A tyrosine sits on a loop of the bacterial ribosome maturation factor RimM, in a site that also offers strand edges, nonpolar patches and an acidic tail. RimM is the target here, and the binder is a 63-residue minibinder.

Target sequence: MAADVSLVLLGIVGAPHGVRGEVRIKTFTGDPLALAGYGPLSDEQGRRFEIAAIRPAKEVVVAQIKGVTSREGAETLNGVKLFVERSRLPEPEDEDEFLQTDLVGCSVIGPDGAILGTIAAVANYGAGDLLDIETPDGRSVLMPFTKAFAPRIDIAGRRIETLPPAGLFEDDDAA

Starting binder: QKDDEGRRVKRKDADVETAIEMISNFNFDKFFKDFLGRTSLRRALRSLLFLFLFAFEIILENQ

This is the structural model for those sequences.
């Protein structure tokens, strides 16, 4: 099975802004205006988008997408997810900050070196990021993403070394 | 797979303020909506119990 290019979601197009084709975009970038600087953007269908102009507006950015010059055109883009190739993103500046896409797929290594599972996702239910770990037997285990539980993270090696709390990986549903 | 992959995530210190925020701000509706689609109710409740016990232990040890 052929591997696809790794795409990273950077924003979601919202409602039109004005009558000249501008759109509101909710961004997930650290600098909202950086969205315009990562090169060509695409949606899930492979349509390509290029930002001609961008400016901040409270909780979103307002952007002019090339070729979209009317409110009707802008409305057709409402809900479109905008992706970029991972290789175009700068590395995080903070040693404790990561991209979700970099963590997903890493092996979770226990204190004795055993593989406890693989990062399936990163979840947040209001009070911080949790690692969603898929065990080899297909269970989902949530572990807080903390320095104490995950002291060493090797993105290049695809490994997260962990010291999980006792009992977290035991399966009490074995009945 | 790709919906939130550009999201930045933060590895945090496990401190009392973070633990209190977890207990106070936890979005149970989102948790059960996300988690029950992937696992049993018993496992979801066990995961929730571990999360709250983790927060509670931090609070107790720092009083």

Every structure and every effect on binding below comes from computation, not experiment. Each mutant is built on the baseline, the best design so far, and compared with it. Swaps always refer to the binder.

## Mutant 1

Does predicted binding rise after D3→S, R7→F and S40→K? No, it stays flat, and the baseline stands.

Binder R7 gives up its salt bridge to target D129, but the phenylalanine settles against target L10, F28, T29, L89 and L99. Nonpolar contact may offset the lost charge pair. K40 turns a hydrogen bond with target D173 into a salt bridge, and S3 makes no lasting contact.

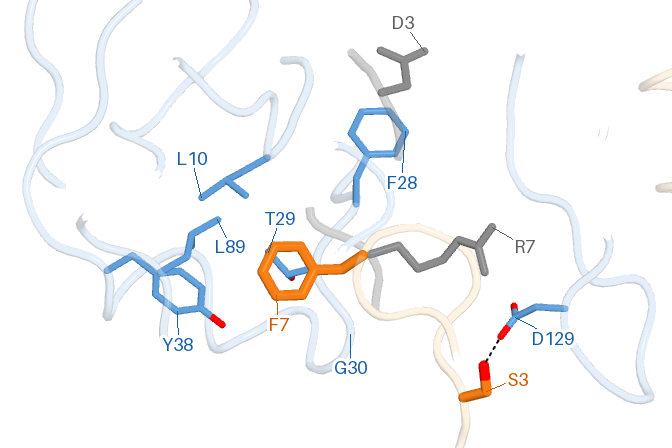
R7→F and D3→S near target L10, F28, L89 and D129, with old side chains gray, new ones orange and target residues blue. The close-ups each come from a single predicted structure, whose polar contacts are dashed; the text follows the consensus of the predictions, so the two can differ.

## Mutant 2

Do R7→Y, R8→E and K10→R make the modelled binder stick better? No, binding stays roughly where it was, so the swaps are dropped.

Binder Y7 finds much the same patch as the phenylalanine and hydrogen-bonds to target Y38. E8 brings negative charge close to target E97, while R10 forms a salt bridge with that same glutamate. These effects may cancel.

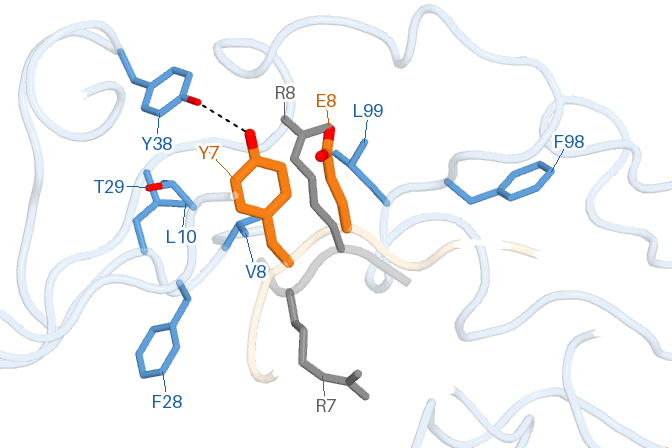
R7→Y and R8→E near target L10, F28, Y38 and L99.

## Mutant 3

Would you expect E5→Y, G6→T and F35→Y to help engage the target? Yes, they are predicted to help, and this becomes the baseline.

Binder Y5 lies against target L9 and F28, adding backbone pairing with F28 to that with T101. T6 reaches target L89, where glycine offered no side chain. Y35 keeps the contact with target L142 and adds a hydrogen bond to S140, as its new hydroxyl allows. Any of these could contribute.

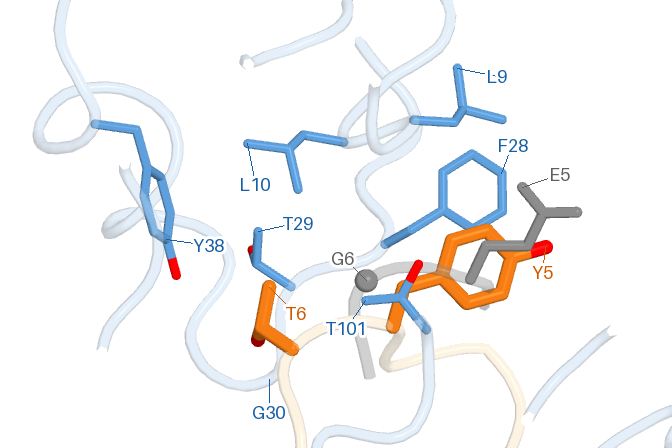
E5→Y and G6→T near target L9, F28 and T101.

## Mutant 4

Is the mutant with K12→L, F31→M, R42→I and F54→A predicted to improve on the baseline? No, it is a large step backward and is discarded.

Binder L12 preserves the backbone bonds to target F145 and K147. However, M31 loses target L142, I42 cannot pair with D173, and A54 no longer reaches P144 and F149. Binder R38 also loses its salt bridge to target D132. The damage may be cumulative.

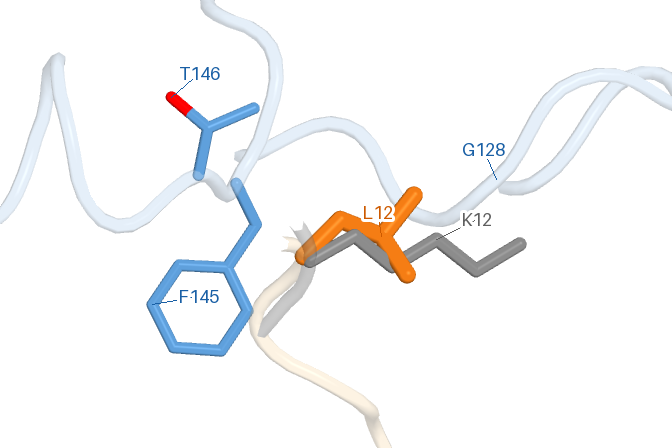
K12→L near target G128, F145 and T146.

## Mutant 5

True or false: would D3→N, K10→E, A14→D and F50→Q cost some predicted binding? False; binding is retained, though the baseline stays.

Binder E10 loses the salt bridge to target D94 but keeps its backbone bond to D129. D14 gains a hydrogen bond to target T146. Q50 only grazes target G167 and L168, which the phenylalanine covered, and N3 remains peripheral. The charge at position 10 looks dispensable.

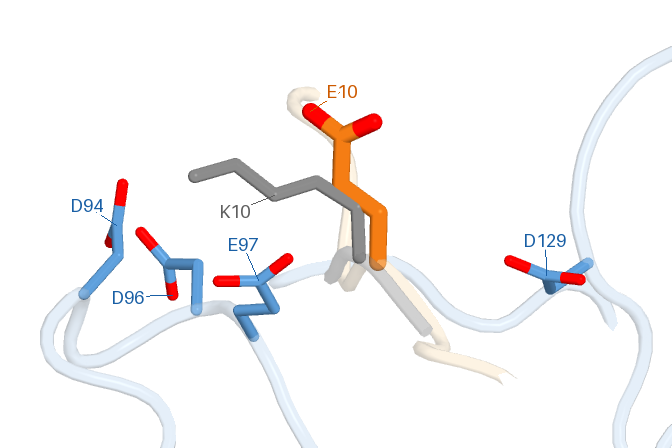
K10→E near target D94, D96, E97 and D129.

## Mutant 6

Does computed binding rise after Y5→R, V9→I and F31→I? No, it falls, and the swaps are left behind.

Binder R5 and I9 keep their predecessors' contacts, while I31 holds target Y125 but loses L142. Binder K10 also loses its backbone bond to target D129. The bulkier residue at position 9 may disturb the neighboring strand, but the contacts do not single out a cause.

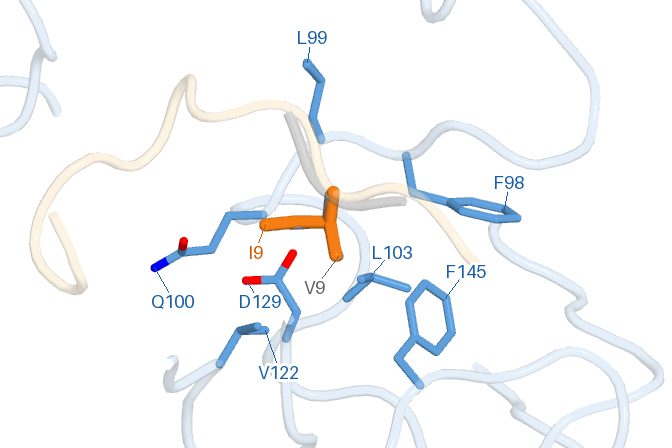
V9→I near target F98, L103, V122 and F145.

## Mutant 7

Do Y5→Q, K10→S and R11→K give a better predicted grip? No, binding hardly moves, and the baseline holds.

Binder Q5 keeps its backbone pairing and adds a hydrogen bond to target T101. S10 and K11 lose salt bridges to target D94 and D96, respectively. Yet K11 still lies along target F145, T146 and K147 and bonds to the backbone of A150 and P151, so a long, positive side chain seems sufficient there.

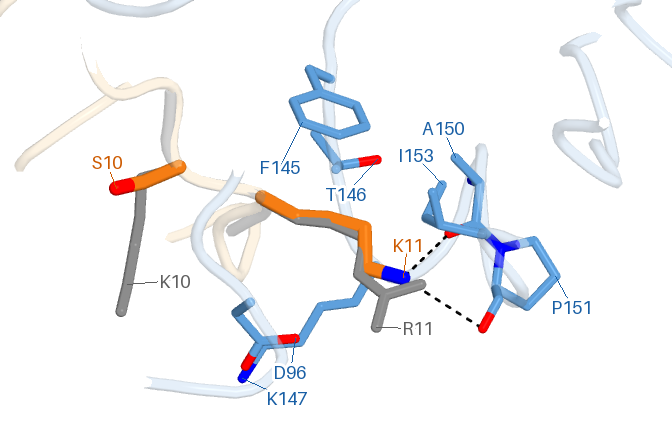
R11→K and K10→S near target D96, F145, A150 and P151.

## Mutant 8

Would you expect K12→R, A14→G and D34→E to aid engagement? Yes, the model favors them, and they enter the baseline.

Binder R12 makes the same backbone bonds as the lysine. G14 and E34 largely withdraw from target T146 and Y125, respectively, and binder F31 loses target L142. Binder R46 gains a bond to the backbone of target L168, but the contacts do not readily explain the improvement.

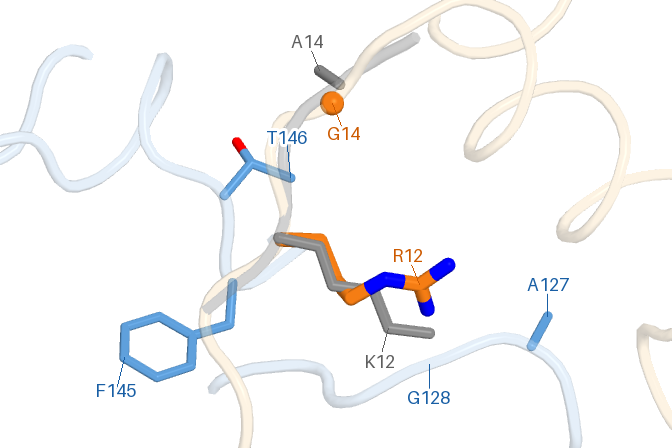
K12→R and A14→G near target A127, F145 and T146.

## Mutant 9

Are R7→L, K10→N and E34→W a predicted improvement? No, they are a step backward and are not kept.

Binder L7 retains only its backbone pairing with target Q100. It loses arginine's bonds to V122 and D129 without gaining the contacts the aromatic rings found, which may explain the drop. N10 gives up target D94. W34 rests against target Y125 and L142, while neighboring binder Y35 loses S140.

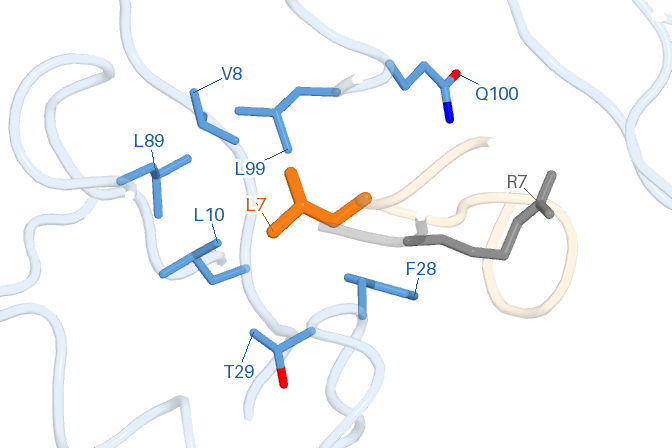
R7→L near target L10, F28, L99 and Q100.

## Mutant 10

True or false: would R8→L, R43→E and F50→Y weaken modelled binding? False; it holds level, and the baseline is unchanged.

Binder L8 exchanges a salt bridge with target E97 for nonpolar contact with P92 and L99. E43 loses salt bridges to target D171 and D173, but also ends a like-charge encounter with R139, a possible compensation. Y50 adds a bond to the backbone of target G167.

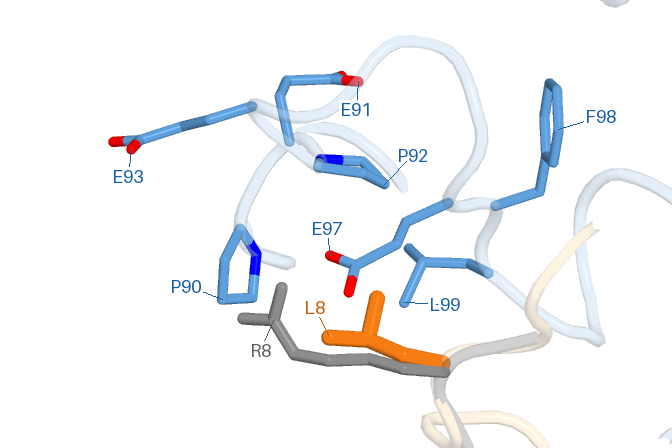
R8→L near target P92, E97 and L99.

## Mutant 11

Does predicted binding rise after K10→R, N27→L and R42→A? No, it falls sharply, and the mutant is set aside.

Binder R10 keeps the bonds to target D94 and D129. L27 loses its backbone pairing with target Y125, and binder K30 and F31 lose their holds on N124 and Y125, suggesting that the adjoining loop needs asparagine's geometry. A42 also forfeits the salt bridge to target D173, so the blame may be shared.

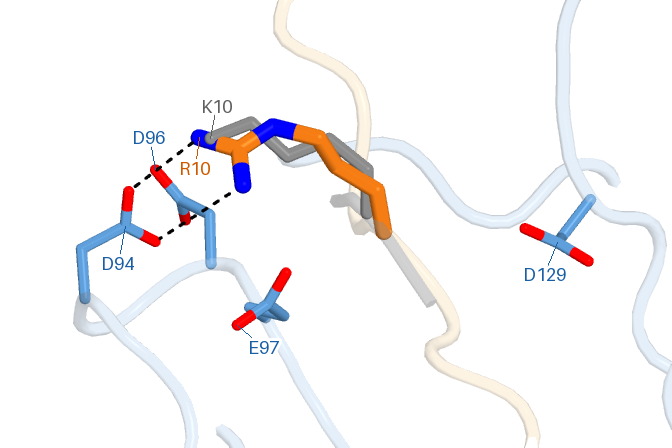
K10→R near target D94, D96 and D129.

## Mutant 12

Do Y5→N, R8→K, R42→K and S47→A make the modelled binder stick better? No, binding is about the same, so none is adopted.

Binder N5 still pairs with target F28 and bonds to the backbone of L9, though it loses T101. K8 shifts its salt bridge from target E97 to E93. K42 preserves the one to target D173, suggesting that either positive side chain serves. Position 47 remains marginal.

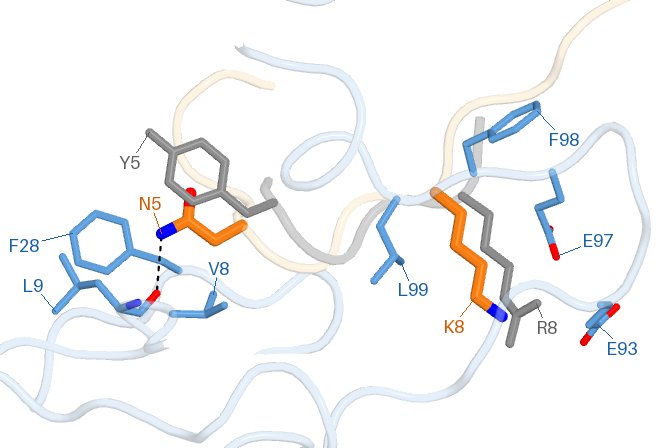
Y5→N and R8→K near target L9, F28, E93 and E97.

## Mutant 13

Would you expect V9→F, R12→T and F50→G to help? No, they are predicted to hinder engagement severely, and the baseline stays.

Binder F9 keeps its pairing with target F98, but nearby binder R7 loses its side-chain bonds to Q100, V122 and D129. The ring may be too large for this spot. G50 abandons target G167 and L168, another possible cost, while T12 keeps its backbone bonds.

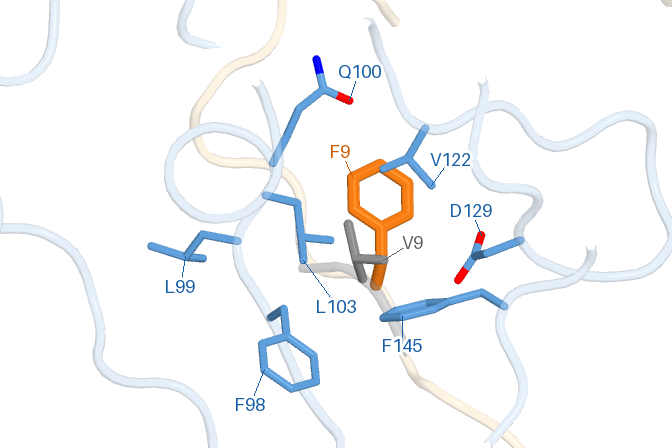
V9→F near target F98, Q100, V122 and D129.

## Mutant 14

Is the mutant with K2→Y, D4→T, R38→L and R46→H computed to beat the baseline? No, it does worse and is dropped.

Binder Y2 gains target F28, while T4 loses a bond to the backbone of G30. L38 cannot form the salt bridge to target D132. H46 still hydrogen-bonds to target D172, but loses the salt bridge and the backbone bonds to G167, L168 and E170. Removing positive charge beside these acidic residues plausibly hurts.

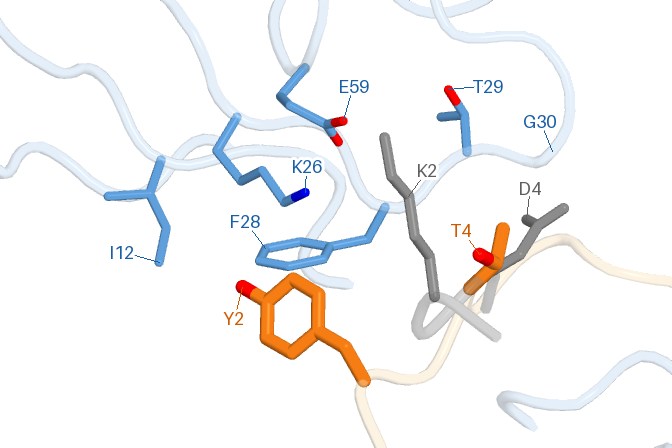
D4→T and K2→Y near target F28, T29 and G30.

## Mutant 15

True or false: would Q1→L, D4→E and K10→H cost predicted binding? False; it is maintained, without displacing the baseline.

Binder L1 moves from target A123 and N124 to F28, and E4 lets go of T29 and G30. H10 loses the salt bridge to target D94 but touches E97 and keeps its backbone bond to D129. These side chains appear adaptable.

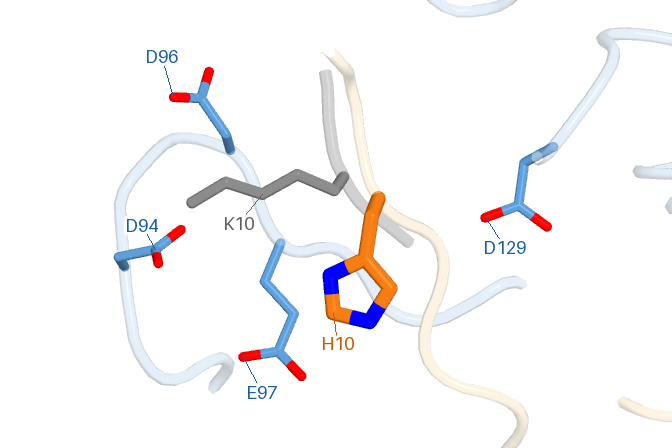
K10→H near target D94, E97 and D129.

## Mutant 16

Does computed binding rise after K2→P, R8→L, V9→T and L51→I? Yes, it rises, and the swaps are kept.

Binder P2 rests against target Q100 and A121, where lysine had no steady partner. L8 trades its salt bridge for contact with target P92. T9, close to valine in size, loses target L103 and F145 but adds a hydrogen bond to the backbone of F98. I51 keeps target L130 and loses P144. No single swap can be credited.

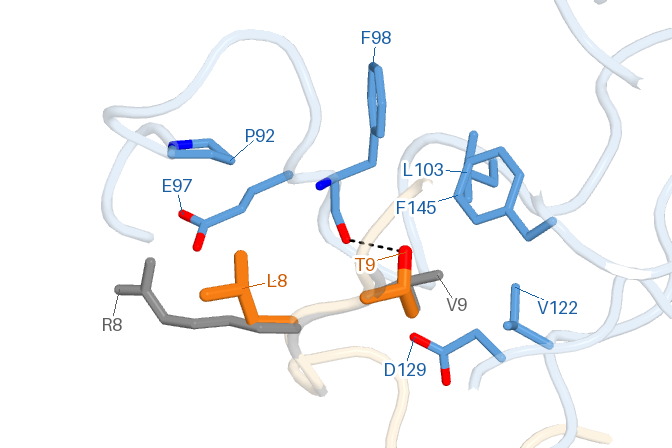
V9→T and R8→L near target P92, F98, V122 and D129.

## What the target wants

The best design combines the swaps of mutants 3, 8 and 16. It has a confidently modelled interface and is predicted to bind far better than the start.

Final binder: QPDDYTRLTKRRDGDVETAIEMISNFNFDKFFKEYLGRTSLRRALRSLLFIFLFAFEIILENQ

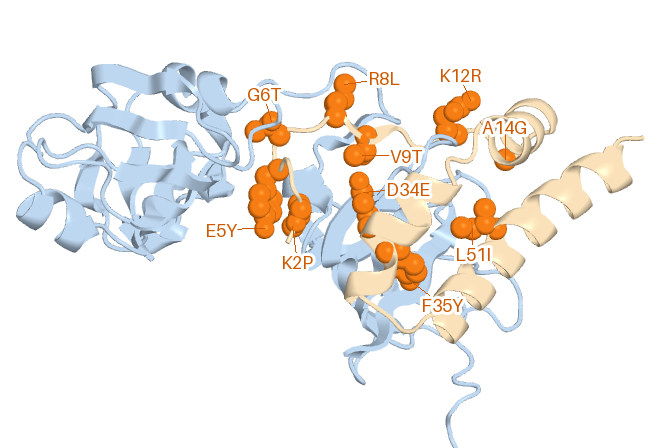
The final complex, with the target pale blue, the binder pale orange and side chains that differ from the start as orange spheres.

The predictions favor an extended binder segment, from position 5 to 12, that pairs with the target's backbone at F28, D96, F98, Q100, T101, F145 and K147. Within it, they favor arginine or an aromatic ring at 7, compact valine or threonine at 9, and a long positive side chain at 11. Positions 8 and 10 accept varied chemistry.

Beyond that segment, the favored binder keeps N27 and F31 at target Y125, Y35 beside S140 and L142, and F54 against P144 and F149. Positive side chains at 38, 42 and 46 meet target D132 and the acidic tail.

Since swaps were always made in groups, the cautions are inferences. The predictions argue against leucine at 7, extra bulk at 9, disturbing N27 or F31, stripping the side chain from 50 or 54, and removing the charge at 38, 42 or 46.